# Mutating a minibinder against a CYTH domain-containing protein

The target is a CYTH domain-containing protein from Planctomycetia.

Target sequence: MLYQFHANLYVHPPNATAGEPVTLRNLQLATLRPASFTAYYDVTFDHTLSALIKLPRLDAEPDGFFVIAGELDGRRWQVDGHLYDFNDRLHRVELHGQCPPDAFDAILACLGWPATPLAFELVREGVALDEAAFRSWAKH

Starting binder sequence: RIPVFLRFYNPDHFNLRVSNPVIIRIGDTIYVFYEWNGKLVIQIFFQDDDGDWWVLTIWIDLDD

Structure prediction before any mutation:
Amino acid sequence: MLYQFHANLYVHPPNATAGEPVTLRNLQLATLRPASFTAYYDVTFDHTLSALIKLPRLDAEPDGFFVIAGELDGRRWQVDGHLYDFNDRLHRVELHGQCPPDAFDAILACLGWPATPLAFELVREGVALDEAAFRSWAKH
Amino acid sequence: RIPVFLRFYNPDHFNLRVSNPVIIRIGDTIYVFYEWNGKLVIQIFFQDDDGDWWVLTIWIDLDD
Repeated sequence: MLYQFHANLYVHPPNATAGEPVTLRNLQLATLRPASFTAYYDVTFDHTLSALIKLPRLDAEPDGFFVIAGELDGRRWQVDGHLYDFNDRLHRVELHGQCPPDAFDAILACLGWPATPLAFELVREGVALDEAAFRSWAKH
Repeated sequence: RIPVFLRFYNPDHFNLRVSNPVIIRIGDTIYVFYEWNGKLVIQIFFQDDDGDWWVLTIWIDLDD
């Protein structure tokens, strides 16, 4: 089973409130209403990139681009990623593609997850989800 | 293995974040070479017919 997504990952804002529920991929999903995503990750851009390059089959560019690939049951999967910072302070991580849950967890761990809770902004849909809602959505 | 990856590139956000790159322009194509993280990285920047920029990246391990 592969997650499929195009999302911006932010630190979960401490003051987020519930947004209106949405139906996406035939799922009823709770949403977050962020005023803005302003928090920085506890990990820096450089630390994050250094952690990511240690993952199997991950290739990265110094500007924050990375690609990770693998196979599951003969099916090739791939995630493209971008790290976005302000002066080494990591702010946004963009992920686009497909991967198994264990590869997804490995990427998130490089961002300080699970100690750092995350919010998931769906790029095409324009809504923000917590982790549980995002994982339910990404399965489909 | 020698990974190769082609992607859309946003030239407005160009920043290599490396010291001492070798940059060679041949026509409308830009070739960039640098060492980073134990690899020789080769990047080839070009425009398609629609004017969109692309980068082809090649990672060659230097550790043998």

All structures and effects on binding described here come from computational prediction, not from measurement.

## Step 1: Arg17

Glutamate in place of the binder's Arg17 is predicted to destabilize the complex greatly, relative to the starting design, our reference. From its loop, the arginine lies against the target's Phe45, Pro62 and Asp63 and forms a salt bridge with Asp85. Glutamate keeps no lasting contact, probably because it is shorter and brings negative charge to an acidic patch.

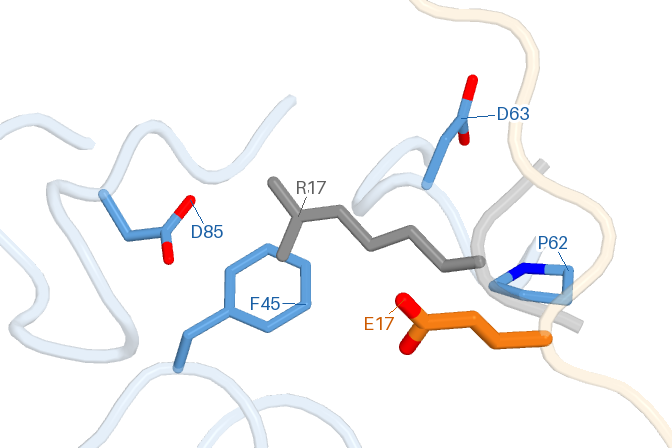
Glutamate in place of Arg17 near Phe45, Pro62, Asp63 and Asp85, with the old side chain gray, the new one orange and target residues blue. Each close-up shows one of several predicted models, with close polar atoms joined by dashes; the text counts only contacts that most of the models share.

## Step 2: Tyr34 and Gln43

With histidine in place of Tyr34 and glutamate in place of Gln43, the binder scores far below the reference. Originally, Tyr34 on strand 3 rests on the target's Pro62, and Gln43 on strand 4 hydrogen-bonds to the target's Glu61. The mutant cannot be placed reliably. Repulsion between the glutamates is plausible, but neither mutation is tested alone.

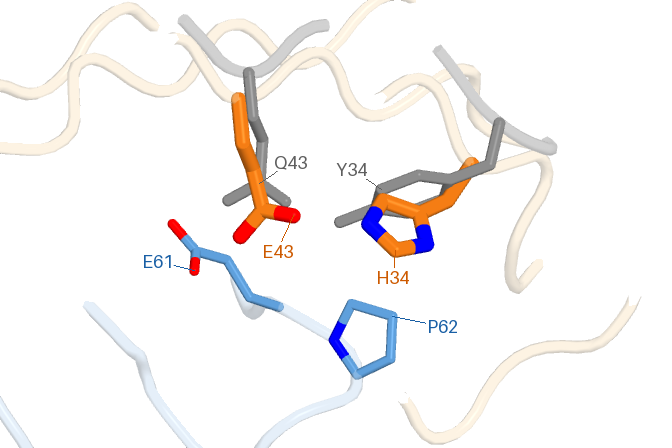
Histidine in place of Tyr34 and glutamate in place of Gln43, with target Glu61 and Pro62.

## Step 3: Trp59

Tyrosine in place of Trp59, on binder strand 5, is computed to be highly unfavorable. Tryptophan covers the target's Asp59, Ala60 and Glu61 and hydrogen-bonds to the Ala60 backbone. Tyrosine yields no dependable model of the complex, perhaps because its hydroxyl cannot sit where the indole NH does.

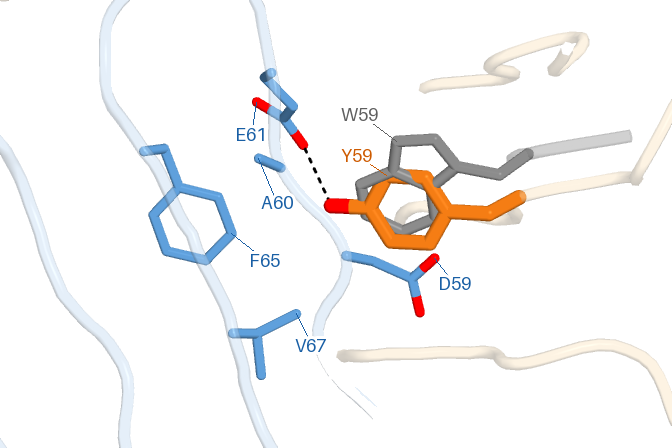
Tyrosine in place of Trp59, with target Asp59, Ala60, Glu61, Phe65 and Val67.

## Step 4: Arg7

Methionine in place of Arg7, on binder strand 1, scores far below the reference. Arginine forms salt bridges with the target's Glu61 and Asp63 while leaning on Phe65. Methionine is long but uncharged, and the binder's placement becomes uncertain, suggesting that the charge helps anchor it.

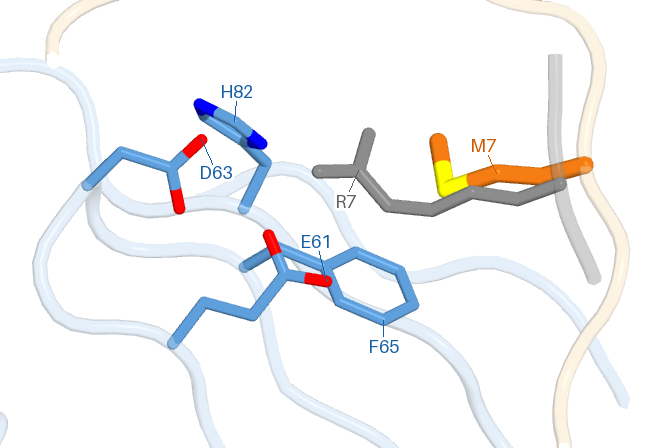
Methionine in place of Arg7, with target Glu61, Asp63, Phe65 and His82.

## Step 5: Trp59

Phenylalanine in place of the binder's Trp59 is predicted to destabilize the complex severely. No trustworthy binding arrangement emerges. This smaller ring has no hydrogen-bond donor for the backbone of the target's Ala60, and aromatic character alone appears insufficient.

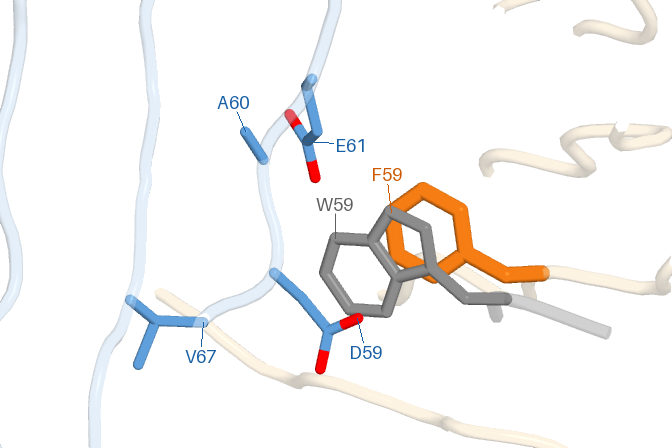
Phenylalanine in place of Trp59, with target Asp59, Ala60, Glu61 and Val67.

## Step 6: Phe5

Tyrosine in place of Phe5, on binder strand 1, scores about level with the reference, which is retained. Both rings nestle against the target's Phe65, Val67 and Gln78, and tyrosine adds hydrogen bonds to Gln78 and Asp80. These may only repay the cost of taking polar groups out of water.

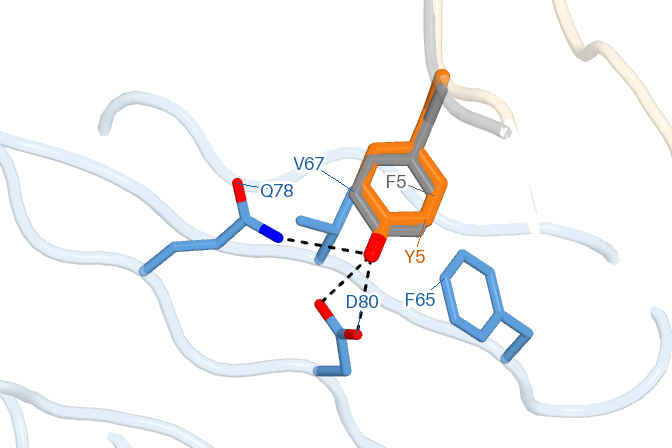
Tyrosine in place of Phe5, with target Phe65, Val67, Gln78 and Asp80.

## Step 7: Arg1 and Arg17

Asparagine in place of Arg1 with methionine in place of Arg17 is computed to be very unfavorable. In the reference, the binder's terminal Arg1 pairs with the target's Asp59, though it also sits near the target's like-charged Arg57. The mutations remove the charges facing target Asp59 and Asp85, and no reliable complex is modelled. Their separate shares are unknown.

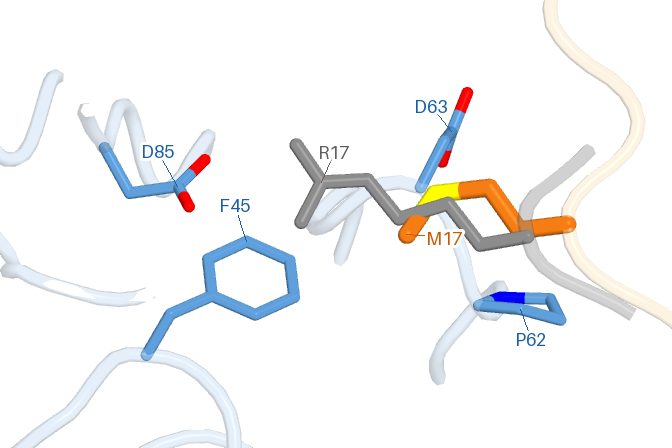
Methionine in place of Arg17, with target Phe45, Pro62, Asp63 and Asp85.

## Step 8: Trp36 and Thr57

Tyrosine in place of Trp36 and arginine in place of Thr57 together put the binder far below the reference. On strand 3, tyrosine keeps tryptophan's contacts with the target's Ala60, Glu61 and Pro62 but misses Leu49. On strand 5, arginine trades threonine's hydrogen bond to target Glu61 for a salt bridge and reaches Phe65.

Meanwhile, the binder's Arg7 leaves target Glu61 and Asp63 for Asp80, and the binder's Lys39 pairs with target Asp59. The new arginine may displace Arg7, though the lost packing could matter too.

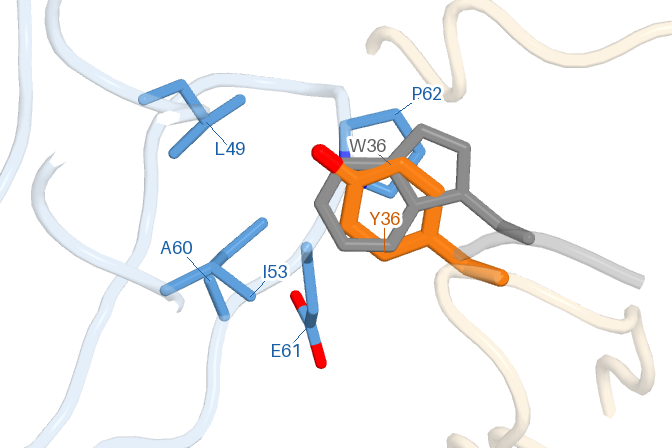
Tyrosine in place of Trp36, with target Leu49, Ile53, Ala60, Glu61 and Pro62.

## Step 9: Trp59

Lysine in place of the binder's Trp59 is predicted to destabilize the complex. It keeps the hydrogen bond to the target's Ala60 backbone and gains a salt bridge with Asp59, but no longer packs against Ala60 or Glu61. The binder's Arg1 and Pro3 also lose touch with target Asp59. The preserved hydrogen bond may explain why lysine fares less poorly than tyrosine or phenylalanine.

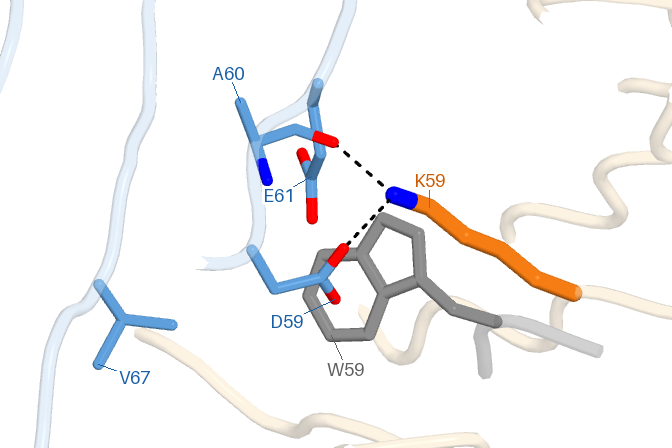
Lysine in place of Trp59, with target Asp59, Ala60, Glu61 and Val67.

## Step 10: Asn15

Phenylalanine in place of Asn15, in a binder loop, is computed to be unfavorable. Asparagine only grazes the target's Asp63, and phenylalanine finds no consistent partner. The binder's Arg17 also stops packing against that aspartate, so the cost may come from a disturbed loop.

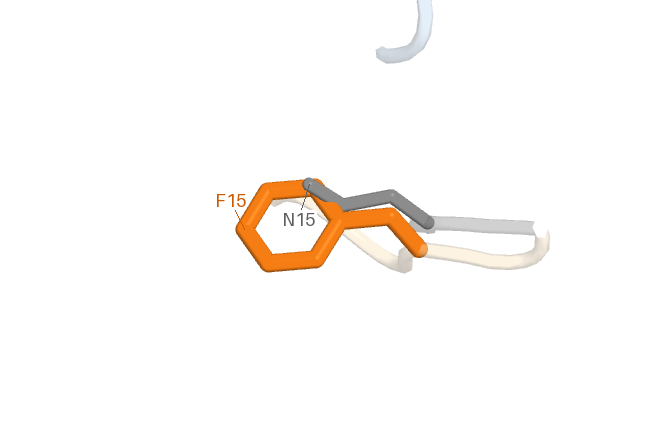
Phenylalanine in place of Asn15, with no target residue near enough to draw.

## Step 11: Arg1 and Phe5

A binder with lysine in place of Arg1 and tyrosine in place of Phe5 scores below the reference. Tyrosine again hydrogen-bonds to the target's Gln78 and Asp80, while lysine, despite its charge, loses the salt bridge with Asp59. Since tyrosine alone is neutral in step 6, lysine is the likelier cause.

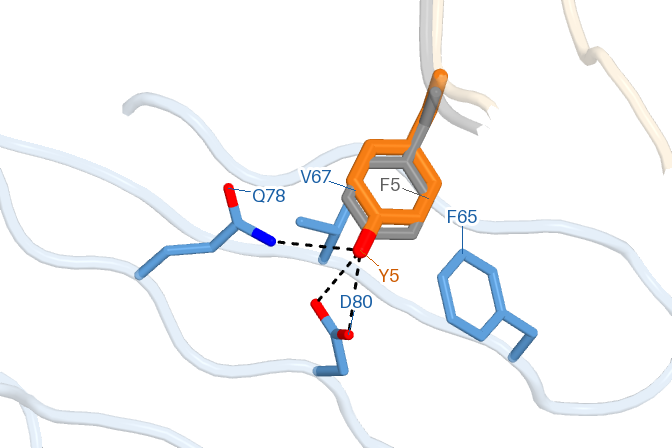
Tyrosine in place of Phe5, with target Phe65, Val67, Gln78 and Asp80.

## Step 12: Phe5 and Arg17

Leucine in place of Phe5 with glutamine in place of Arg17 is predicted to destabilize the complex. Leucine still meets the target's Phe65 and Val67 but falls short of Gln78. Glutamine retains neither arginine's packing nor its salt bridge with target Asp85. That echoes step 1, although either mutation could contribute.

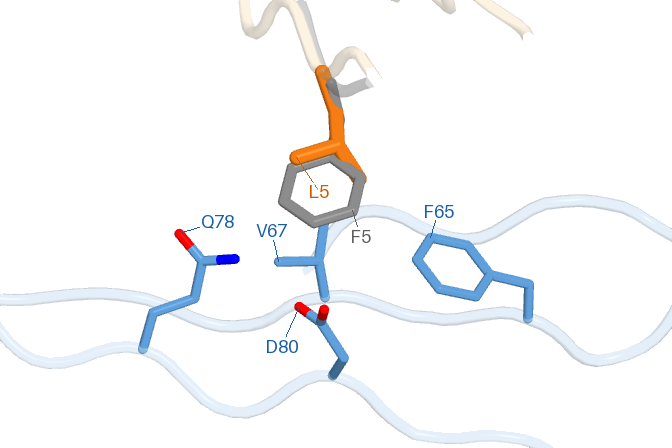
Leucine in place of Phe5, with target Phe65, Val67, Gln78 and Asp80.

## Step 13: Phe5 and Asn15

Histidine in place of Phe5 with aspartate in place of Asn15 is predicted to stabilize the complex, and this binder becomes the reference. Histidine stays against the target's Phe65 and Val67 and hydrogen-bonds to Gln78 and Asp80. Aspartate, like asparagine, just brushes target Asp63.

A compact polar ring may suit this border between greasy and polar residues. Yet tyrosine bonds to the same partners without benefit, so the contacts do not fully explain the gain, and neither mutation can be credited alone.

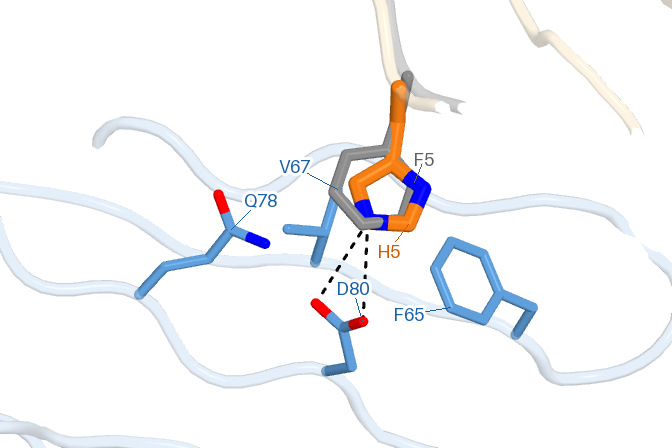
Histidine in place of Phe5, with target Phe65, Val67, Gln78 and Asp80.

## Step 14: Arg7

In the new reference, methionine in place of Arg7 is computed to be strongly unfavorable. It still touches the target's Phe65, but the salt bridges with Glu61 and Asp63 vanish, and the binder's Thr57 stops packing against Glu61. Nonpolar contact apparently cannot replace the charge.

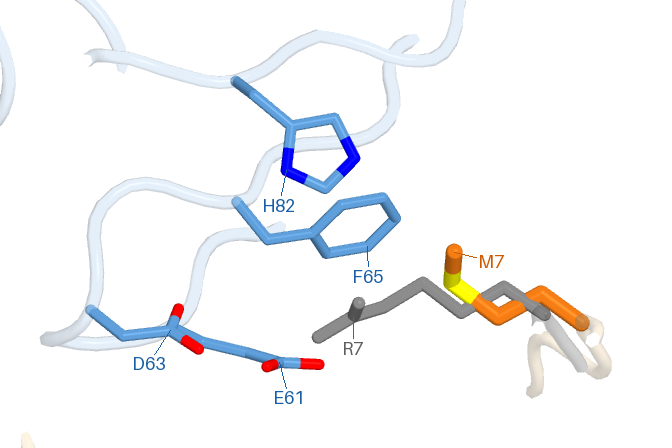
Methionine in place of Arg7, with target Glu61, Asp63, Phe65 and His82.

## Step 15: Gln43

Methionine in place of Gln43, on binder strand 4, scores above the reference and is carried forward alongside His5 and Asp15. A hydrogen bond to the target's Glu61 gives way to packing against it. Because the binder's Arg7 and Thr57 already provide that glutamate with polar partners, a flexible nonpolar neighbor may be more useful than another donor.

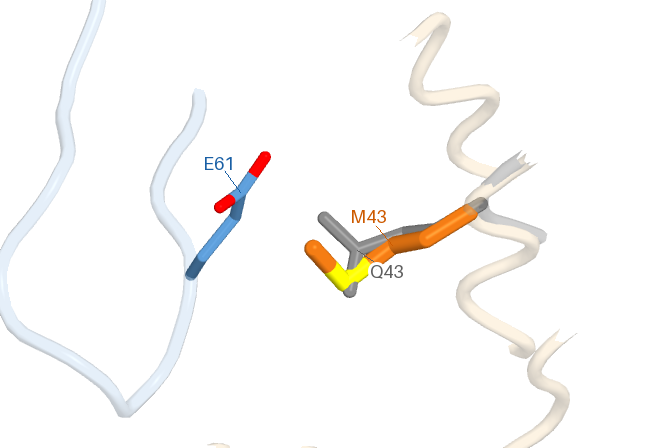
Methionine in place of Gln43, with target Glu61.

## Step 16: Arg7

Glutamine in place of the binder's Arg7 is predicted to destabilize the complex sharply. In the updated reference, arginine pairs with the target's Glu61 and rests on Phe65. Glutamine can donate hydrogen bonds but is shorter and neutral, and the binding geometry becomes unreliable, again pointing to a need for charge.

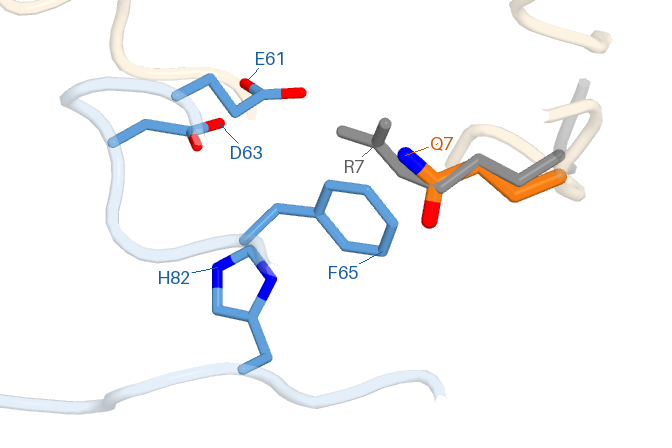
Glutamine in place of Arg7, with target Glu61, Asp63, Phe65 and His82.

## Step 17: Pro3 and Arg7

Isoleucine in place of Pro3 with glutamine in place of Arg7 scores far below the reference. Pro3, in the binder's opening loop, normally lies against the target's Asp59, but the mutant has no well-defined placement. Glutamine alone does comparable damage, so isoleucine offers no evident rescue and its own effect is unresolved.

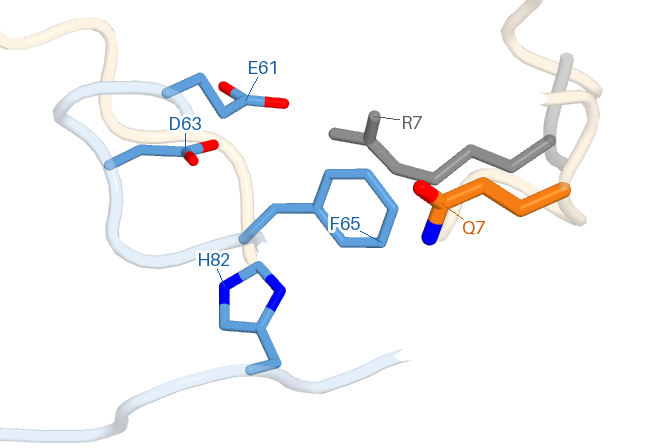
Glutamine in place of Arg7, with target Glu61, Asp63, Phe65 and His82.

## Step 18: Leu16 and Trp59

Tyrosine in place of both Leu16 and Trp59 is computed to be highly unfavorable. In the reference, the binder's loop residue Leu16 skims the target's Pro62 and Asp63, while Trp59 covers target Asp59, Ala60 and Val67 and keeps its backbone hydrogen bond. The mutant cannot be positioned with confidence. Judging by step 3, losing tryptophan could account for this.

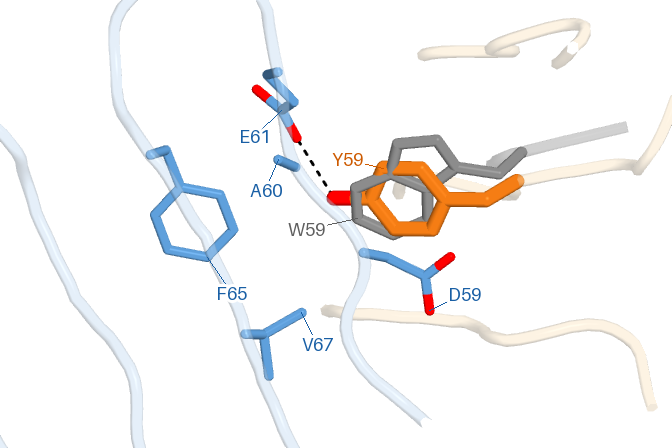
Tyrosine in place of Trp59, with target Asp59, Ala60, Glu61, Phe65 and Val67.

## What the predictions favor

The best design comes from step 15 and carries His5, Asp15 and Met43. It scores above the starting binder, and its interface is modelled with confidence.

Final binder sequence: RIPVHLRFYNPDHFDLRVSNPVIIRIGDTIYVFYEWNGKLVIMIFFQDDDGDWWVLTIWIDLDD

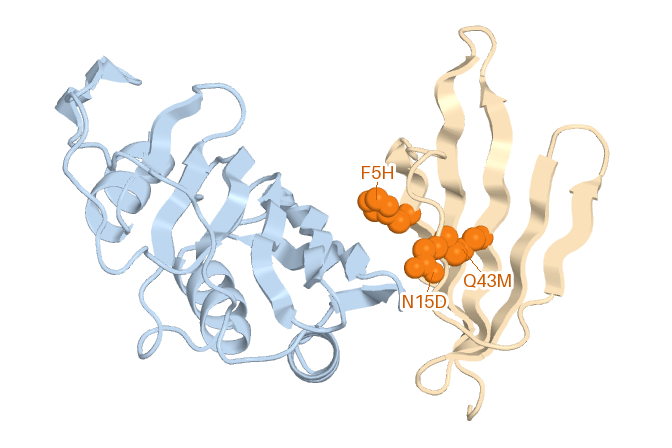
The final complex, with the target pale blue, the binder pale orange and side chains that differ from the start as orange spheres.

The predictions favor a binder that surrounds the target's acidic stretch from Asp59 to Asp63. Arginines at binder positions 7 and 17 supply salt bridges to target Glu61 and Asp85. Tryptophan at binder position 59 combines broad packing with a hydrogen bond to the target's Ala60 backbone. The binder's Tyr34 and Trp36 cover target Pro62, with Trp36 reaching Leu49, though neither is tested alone.

Beside target Glu61, the models prefer methionine at binder position 43 and retain the small, polar Thr57. Binder position 5 suits a ring against target Phe65 and Val67, with histidine favored in combination with Asp15.

The computed results argue against neutralizing Arg7, reversing the charge of Arg17, replacing Trp59 or putting a bulky hydrophobic residue at position 15. They also caution against gaining a salt bridge at the expense of existing packing and charge pairs.